# Tuning a minibinder against a Bacillales decarboxylase

The target was 2-oxo-4-hydroxy-4-carboxy-5-ureidoimidazoline decarboxylase from Bacillales.

Target sequence: MKVTSVNEKMNASNTEQFKEMFGEIFEHSPWIAQKAAEAKPFNSVEEAFETMKKIVEEANYEEQLALILEHPELGKRIKMSAASVREQNGARLDSLSPEEFDVFTATNKAYMEKFEFPFIIAVAGKNKQDILQAMKERLNNSRETEFETALQQIYQIARLRFNAIIENLASEESKF

Starting binder sequence: QDYYFFAFFFLGPDDIDDYPELYEAMREALQAFFKLLDAEQSGEASEEEIEELEDELNDRFIKYYDAYEEYRRQQ

Predicted starting complex, target first:
């Protein structure tokens, strides 16, 4: 019903409008949404997502590596601001001790030296300890295995972004 | 939820102890990230609290990024 109406809006869009809706679900890689737009009409919003995922799965190594390398540090789209930096007040206990930070830094350095691409993880439902454990465990992978693992995390991230876009579009449609 | 992923791409010095301002800026940025992550995943933080933590993370990341770029210029 609401999702069906979003599917109709999606299918009625031109390539540029489709890119505006979905071009960012894969980090700085709007070419994926652009190529997926050529497969319209989709039978469902799920088919649109699966089409974009398949485009990445079938891309060559260099295109997949470029996608991995587009991911910024800390996973935040940083808004550059003219506002002054404020010091944090009232911190009682350090949420990241120097010892924990040193372990993160050493593990990340070893990861970058071994794989030559960034560590990427979908953080939904994970805490600091989960992320560190994943870094340590994944450091033991072969490069081929870790490259595929990074892509799987990117697909999970894209799924979360896609779902949020669909929910927002469905909410807008319900206002009528 | 702009925090769907964690990419930790650090190409700084082999001995970060020689660069204490970069060390602390990086640690503070990562600390701000985990503080925001914990707040989002608790389900109890208000939108205003999340925005404040996002602003703090942004400020810490800018400081970290500036320190990192200064380091790179010296290389």
């Amino acid at each position: 019903m609401k999702v069906t109406s979003v599917n109709e809006k999606m299918n009625a869009s031109n390539t540029e409008q489709f890119k505006e809706m979905f071009g960012e679900i894969f980090e700085h890689s709007p070419w994926i949404a652009q190529k997926a737009a050529e497969a319209k009409p989709f039978n469902s919003v799920e088919e649109a997502f699966e089409t974009m995922k398949k485009i990445v799965e079938e891309a060559n190594y260099e295109e997949q590596l470029a996608l991995i390398l587009e991911h910024p540090e800390l996973g935040k789209r940083i808004k550059m601001s003219a506002a002054s930096v404020r010091e944090q007040n009232g911190a009682r206990l350090d949420s990241l001790s120097p010892e924990e930070f040193d372990v993160f830094t050493a593990t990340n350095k070893a990861y970058m030296e071994k794989f030559e691409f960034p560590f990427i993880i979908a953080v939904a439902g994970k805490n600091k300890q989960d992320i560190l454990q994943a870094m340590k465990e994944r450091l033991n992978n072969s490069r081929e295995t870790e490259f595929e693992t990074a892509l799987q995390q990117i697909y999970q991230i894209a799924r979360l972004r896609f779902n949020a876009i669909i929910e927002n579009l469905a909410s807008e449609e319900s206002k009528f | 939820q702009d925090y769907y992923f964690f990419a930790f791409f650090f190409l700084g010095p082999d001995d970060i102890d020689d660069y204490p301002e970069l060390y602390e800026a990086m640690r503070e940025a990562l600390q701000a990230f985990f503080k925001l992550l914990d707040a989002e995943q608790s389900g109890e933080a208000s939108e205003e609290e999340i925005e404040e933590l996002e602003d703090e993370l942004n400020d810490r990341f800018i400081k970290y990024y500036d320190a990192y770029e200064e380091y790179r210029r010296q290389q």

All structures and outcomes described here were computed, and none was measured in an experiment.

## 1. Position 29

The first design put glycine in place of Ala29, a residue in the binder's first helix with no stable target contact. This left the predicted hold looser than that of the baseline, the starting sequence. Gly29 made no stable contact either, so glycine's flexibility may have destabilized the helix.

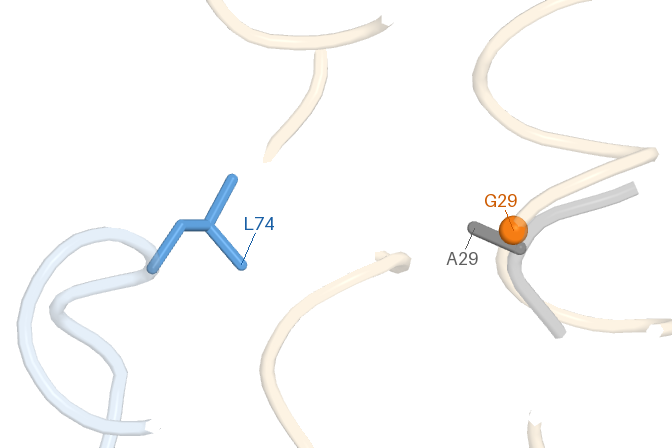
Glycine (orange) in place of Ala29 (gray), with target Leu74 (blue). These views use one predicted model apiece and draw its polar contacts as dashes; some don't hold up in repeat predictions, and the text doesn't count them.

## 2. Positions 8, 9, 27 and 62

This design had tyrosine in place of Phe8, histidine for Phe9, isoleucine for Arg27 and lysine for Ile62. Phe9 had rested against target Glu73, and Arg27 had hydrogen-bonded to the target's Leu96 backbone. The takeaway was that predicted binding deteriorated sharply. The binder shifted, His9 only grazed the target, and Ile27 lacked arginine's hydrogen bond. No single change could be blamed.

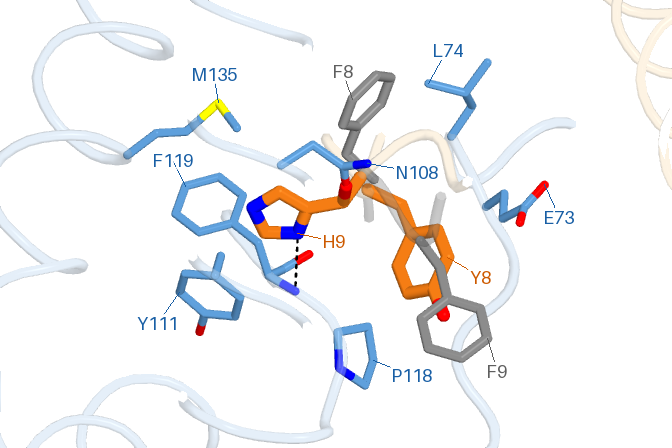
Tyrosine in place of Phe8 and histidine in place of Phe9, with target Glu73, Asn108 and Pro118.

## 3. Position 31

Alanine went in place of Gln31, which had leaned on target Leu96 from the first helix. In summary, this was a predicted improvement, and it became the baseline. The Ala31 backbone hydrogen-bonded to target Ser95, and binder Tyr65 reached target Ile78. A smaller side chain probably let the helix settle against the target's loop.

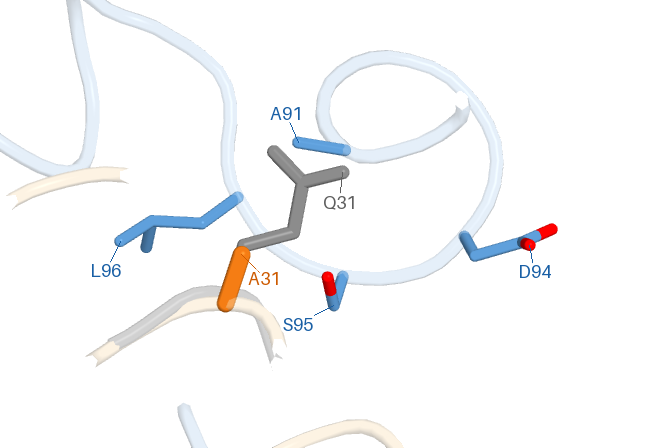
Alanine in place of Gln31, with target Ser95 and Leu96.

## 4. Positions 3 and 5

Leucine went in place of Tyr3, which had only brushed the target, and asparagine in place of Phe5, a strand residue touching target Glu27, His71, Pro72, Gly75 and Ile157. The modelled hold stayed about as it was, and the baseline stood. Asn5 kept only Ile157, but the binder shifted and its second helix found new contacts, perhaps compensating.

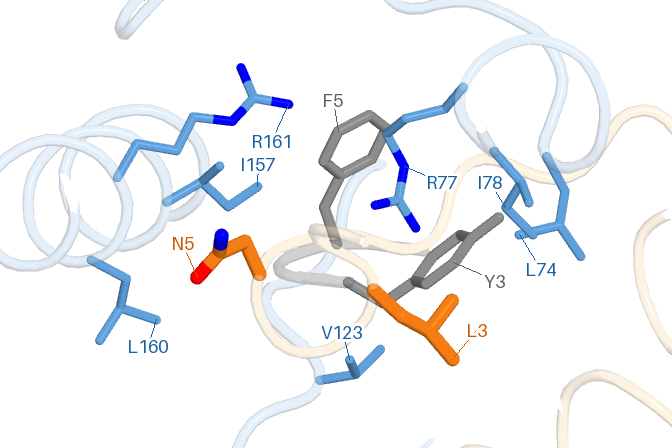
Asparagine in place of Phe5 and leucine in place of Tyr3, with target Val123 and Ile157.

## 5. Positions 41 and 64

Arginine went in place of Gln41, which had hydrogen-bonded to the target backbone at Val123 and Lys126, and lysine in place of Tyr64, a hydrogen-bond partner of target Glu73. The takeaway: predicted binding improved, and both changes joined the baseline. Arg41 lay against target Gly125 and Lys126, while Lys64 formed a salt bridge from the second helix to Glu73. That charge pairing plausibly helped, though neither change was tried alone.

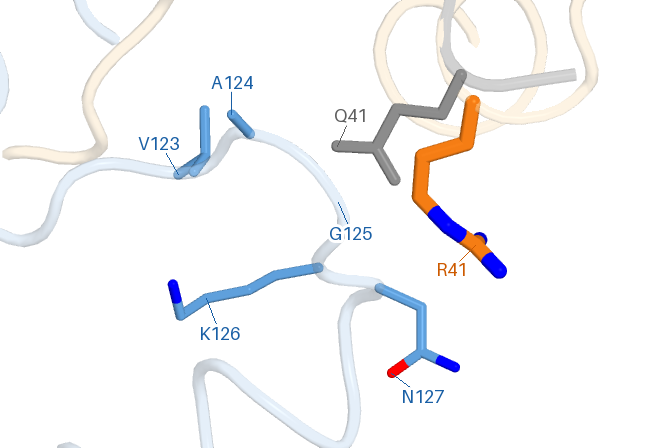
Arginine in place of Gln41, with target Gly125 and Lys126.

## 6. Position 4

Aspartate went in place of Tyr4, a loop residue whose backbone bonded to that of target Val123. In sum, the change was computed to be neutral and was not kept. Asp4 preserved the backbone bond and added a salt bridge to target Arg161. The cost of stripping water from both charges may have offset their attraction.

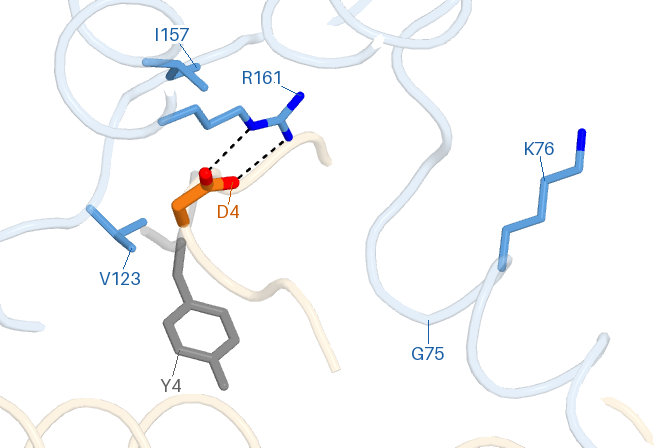
Aspartate in place of Tyr4, with target Val123 and Arg161.

## 7. Position 32

Asparagine went in place of Ala32, which had lightly touched target Leu93. It left the predicted hold far looser than the baseline's. Asn32 found no lasting partner, the binder moved, and its Ala7 lost a backbone bond to target Leu74. Asparagine suits helices less well than alanine does, which may explain the disturbance.

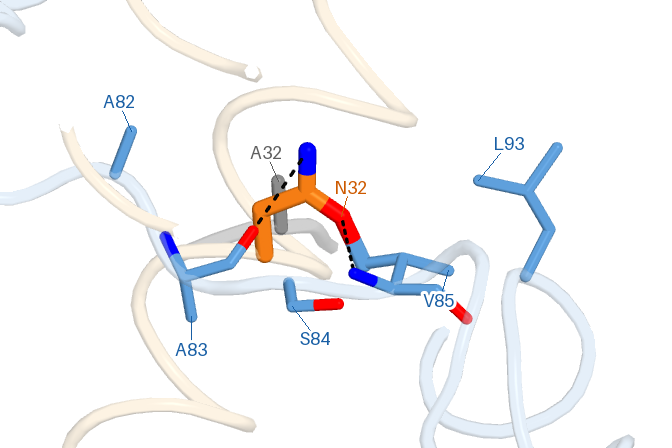
Asparagine in place of Ala32, with target Ala83, Ser84 and Leu93.

## 8. Positions 38 and 57

Glutamine went in place of Asp38, which had grazed target Asn127, and asparagine in place of Leu57, which had rested on target Lys76. The takeaway was a steep decline in expected binding. Gln38 had no stable contact, and Asn57 only skimmed target Ile78. Losing leucine's nonpolar contact with the lysine's carbon chain was one possible cause.

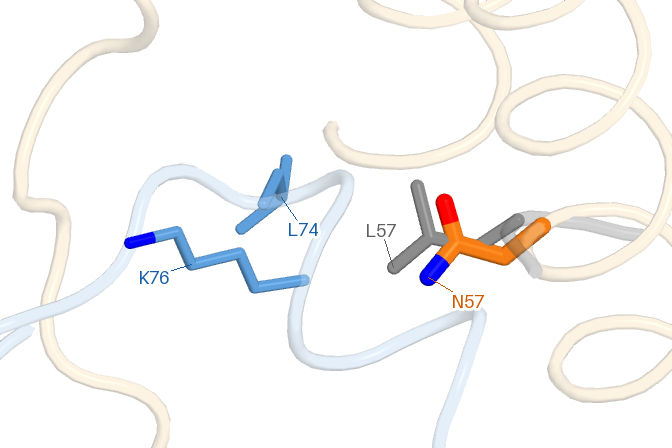
Asparagine in place of Leu57, with target Leu74 and Lys76.

## 9. Position 41

Glutamate went in place of Arg41, the first-helix residue against target Gly125 and Lys126. The summary was a large predicted setback. Glu41 hydrogen-bonded to the Gly125 backbone but lost Lys126, and the binder shifted. A negative charge seemed ill suited here, although the contacts did not reveal why, given the nearby lysine.

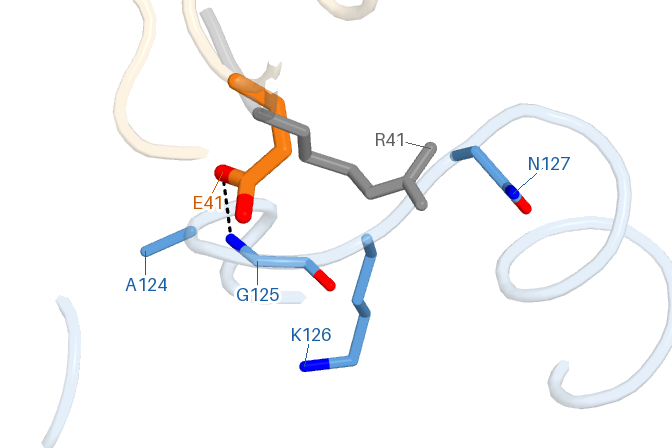
Glutamate in place of Arg41, with target Gly125, Lys126 and Asn127.

## 10. Positions 3, 5, 14 and 27

This design had phenylalanine in place of Tyr3, valine for Phe5, tyrosine for Asp14 and aspartate for Arg27. Phe5 had packed broadly, Asp14 had paired with target Lys109, and Arg27 had engaged target Leu96, Pro98 and Phe101. The predicted hold became far looser. The binder could not be placed reliably, so no new contacts could be read.

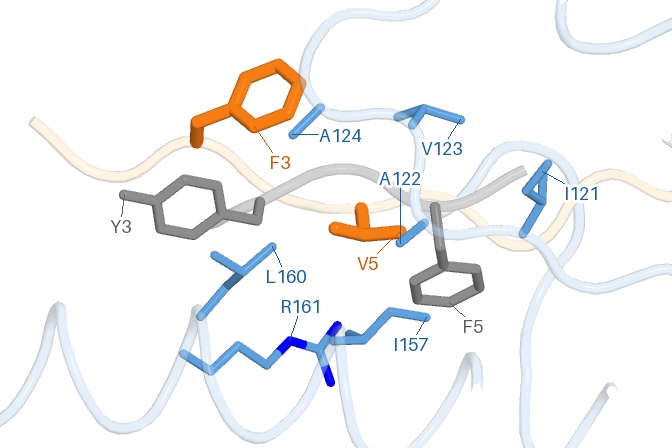
Valine in place of Phe5 and phenylalanine in place of Tyr3, overlaid on the baseline's pose, with target Val123, Ile157 and Arg161.

## 11. Positions 2, 3, 52 and 60

Leucine went in place of both Asp2 and Tyr3, aspartate in place of Glu52, and tyrosine in place of Arg60. None of the old residues had more than brushed the target. The takeaway was better predicted binding, and all four changes entered the baseline.

Leu3 packed against target Lys76, which also gained a salt bridge to binder Glu54. From the second helix, Tyr60 hydrogen-bonded to the target's Gly90 backbone, while Leu2 and Asp52 had no stable partners. The added grip on target loops probably helped, but the credit belonged to the set.

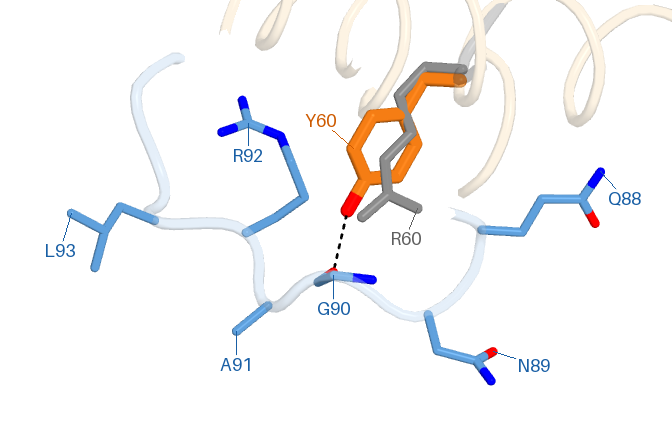
Tyrosine in place of Arg60, with target Gln88, Gly90 and Leu93.

## 12. Positions 30 and 31

Tyrosine went in place of Leu30, which had nestled among target Leu74, Leu96, Phe101 and Phe104, and valine in place of Ala31, the partner of target Ser95. In summary, the pair was a major computed setback. Tyr30 traded that hydrophobic cluster for a hydrogen bond to target Glu73, and Val31 touched Leu96 but lost Ser95. Either residue may have been too bulky.

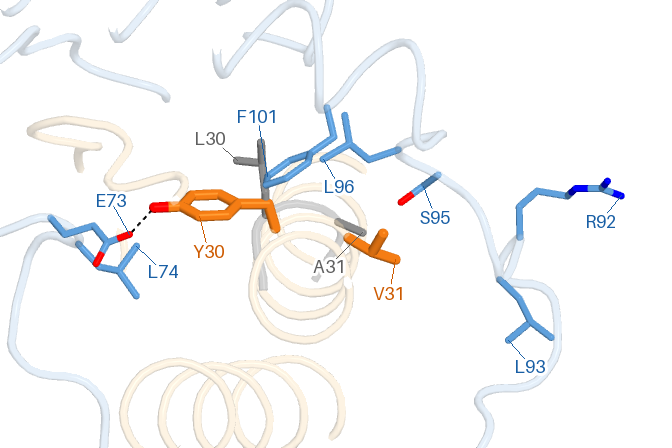
Tyrosine in place of Leu30 and valine in place of Ala31, with target Glu73, Leu96 and Phe101.

## 13. Positions 3 and 31

Lysine went in place of Leu3, which had touched target Lys76, and glutamate in place of Ala31, which had bonded to target Ser95. They left the modelled hold much looser. Glu31 contacted target Leu93, Ser95 and Leu96, but Lys3 had no lasting contact and binder Glu54 lost its salt bridge. Repulsion between the lysines, or crowding at position 31, could have been responsible.

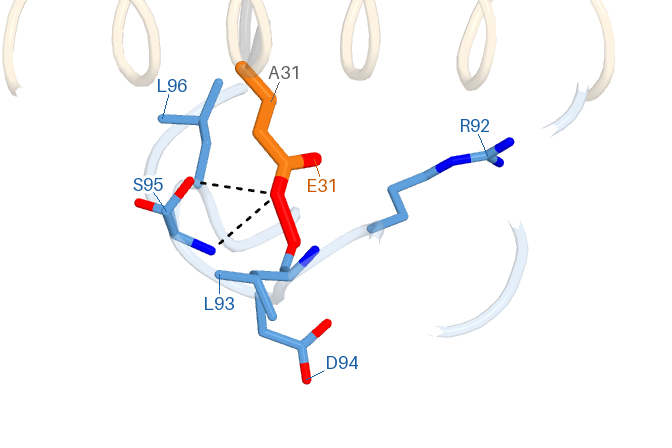
Glutamate in place of Ala31, with target Leu93, Ser95 and Leu96.

## 14. Positions 6, 9, 11 and 59

This design had asparagine in place of Phe6, leucine for Phe9, tyrosine for Leu11 and alanine for Asp59. Phe6 had sat among target Leu74, Phe119, Ile121 and Ile131, and Phe9 against target Glu73, Met112 and Pro118. The takeaway: predicted binding held steady, and the baseline remained. In a shifted pose, Asn6 bonded to the target's His71 backbone, and Tyr11 covered target Asn108, Lys109 and Met112, possibly making up for lost hydrophobic packing.

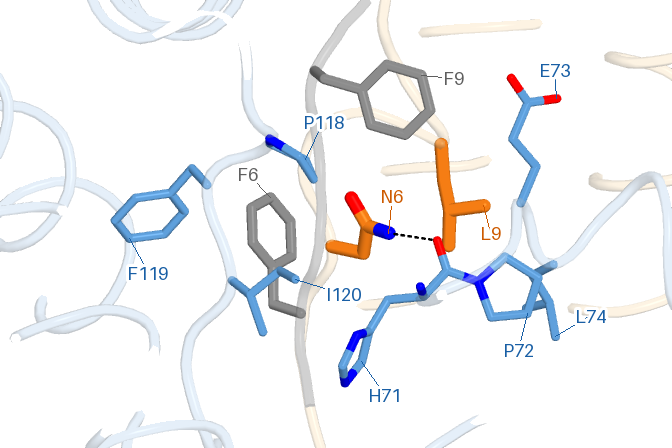
Asparagine in place of Phe6 and leucine in place of Phe9, with target His71, Leu74 and Phe119.

## 15. Position 8

Glycine went in place of Phe8, a strand residue that had touched target Glu73 and Asn108 and shared a backbone bond with target Phe119. The summary was a neutral prediction, and the change was not retained. The backbone bond survived, and binder Phe9 repacked against target Leu74, Phe104 and Thr105, suggesting that the ring at position 8 was dispensable.

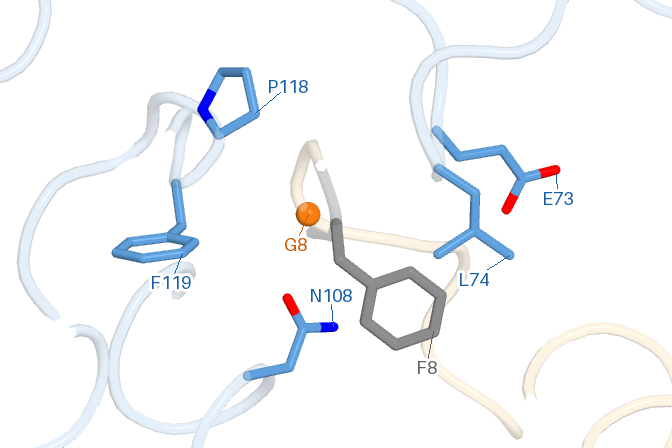
Glycine in place of Phe8, with target Glu73, Asn108 and Phe119.

## 16. Positions 41 and 56

Lysine went in place of Arg41, then resting on target Lys126 and Asn127, and asparagine in place of Glu56, which had grazed target Ala91. The expected hold was much as before, so the baseline stood. Lys41 lay along target Gly125 and Lys126, while Asn56 stayed peripheral. One long, positive side chain apparently substituted for another.

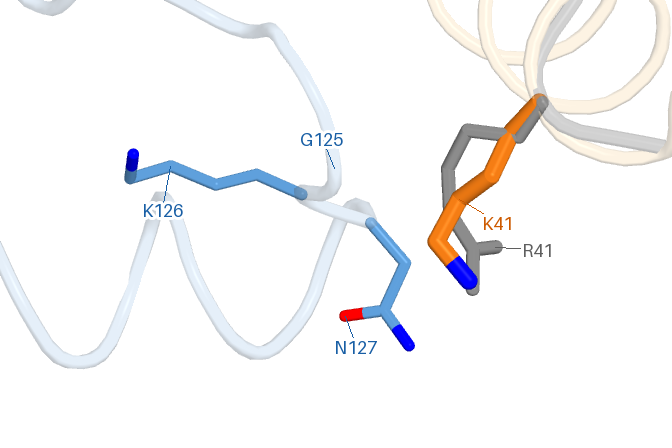
Lysine in place of Arg41, with target Gly125, Lys126 and Asn127.

## 17. Positions 5, 8, 27 and 56

This design had aspartate in place of Phe5, methionine for Phe8, tryptophan for Arg27 and glutamine for Glu56. Phe5 had touched a patch including target Glu27, and Arg27 had lain on target Pro98 and Phe101. The takeaway was that computed binding deteriorated greatly. Trp27 packed widely and Met8 kept its backbone bond. Asp5 paired with target Arg161 but sat near the like-charged Glu27, a possible contributor to the loss.

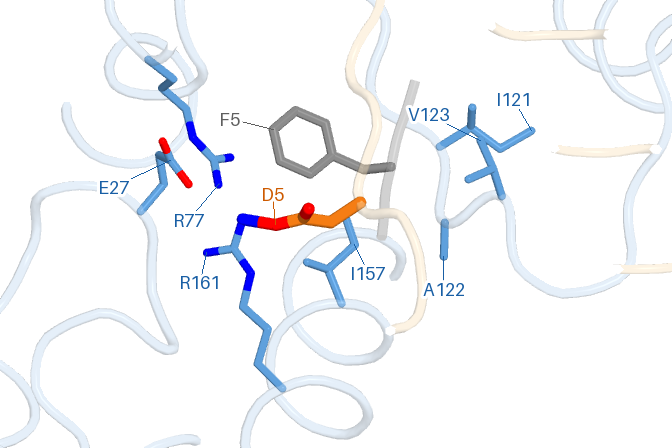
Aspartate in place of Phe5, with target Glu27, Ile157 and Arg161.

## What the predictions favored

Design 11 was the best overall, with a confidently modelled interface and far better predicted binding than the start. It carried Leu2, Leu3, Ala31, Arg41, Asp52, Tyr60 and Lys64.

Final binder sequence: QLLYFFAFFFLGPDDIDDYPELYEAMREALAAFFKLLDAERSGEASEEEIEDLEDELNDYFIKKYDAYEEYRRQQ

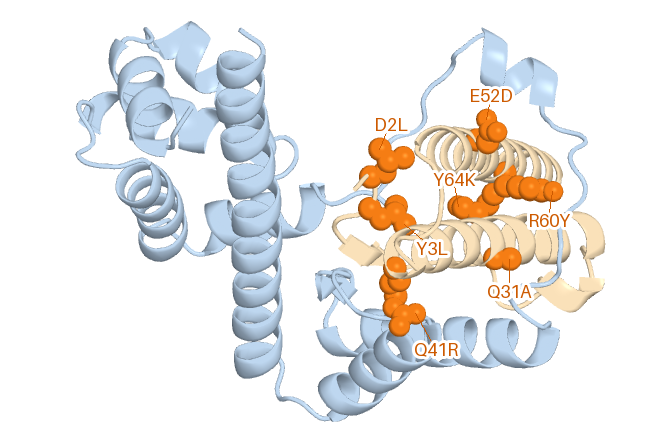
The final complex, with the target pale blue, the binder pale orange and side chains differing from the start as orange spheres.

The predictions favored a binder whose residues 4 to 8 made backbone bonds with target Leu74, Phe119, Ile121 and Val123. Aromatic rings there packed extensively, yet some could be replaced without predicted loss. On the first helix, the favored design set hydrophobic Leu30 and Phe34 against target Leu96 and Phe104, with small alanines at 29, 31 and 32 and a long, positive side chain at 41. Around these, binder Lys64 met target Glu73, binder Tyr60 reached target Gly90, and binder Leu3, Leu57 and Glu54 gave target Lys76 nonpolar packing and an opposite charge.

The clearest things to avoid were glycine at 29, asparagine at 32 and glutamate at 41, each tried alone. Grouped changes argued more tentatively against extra bulk at 30 and 31, a polar residue at 57, and like charges facing target Lys76 or Glu27.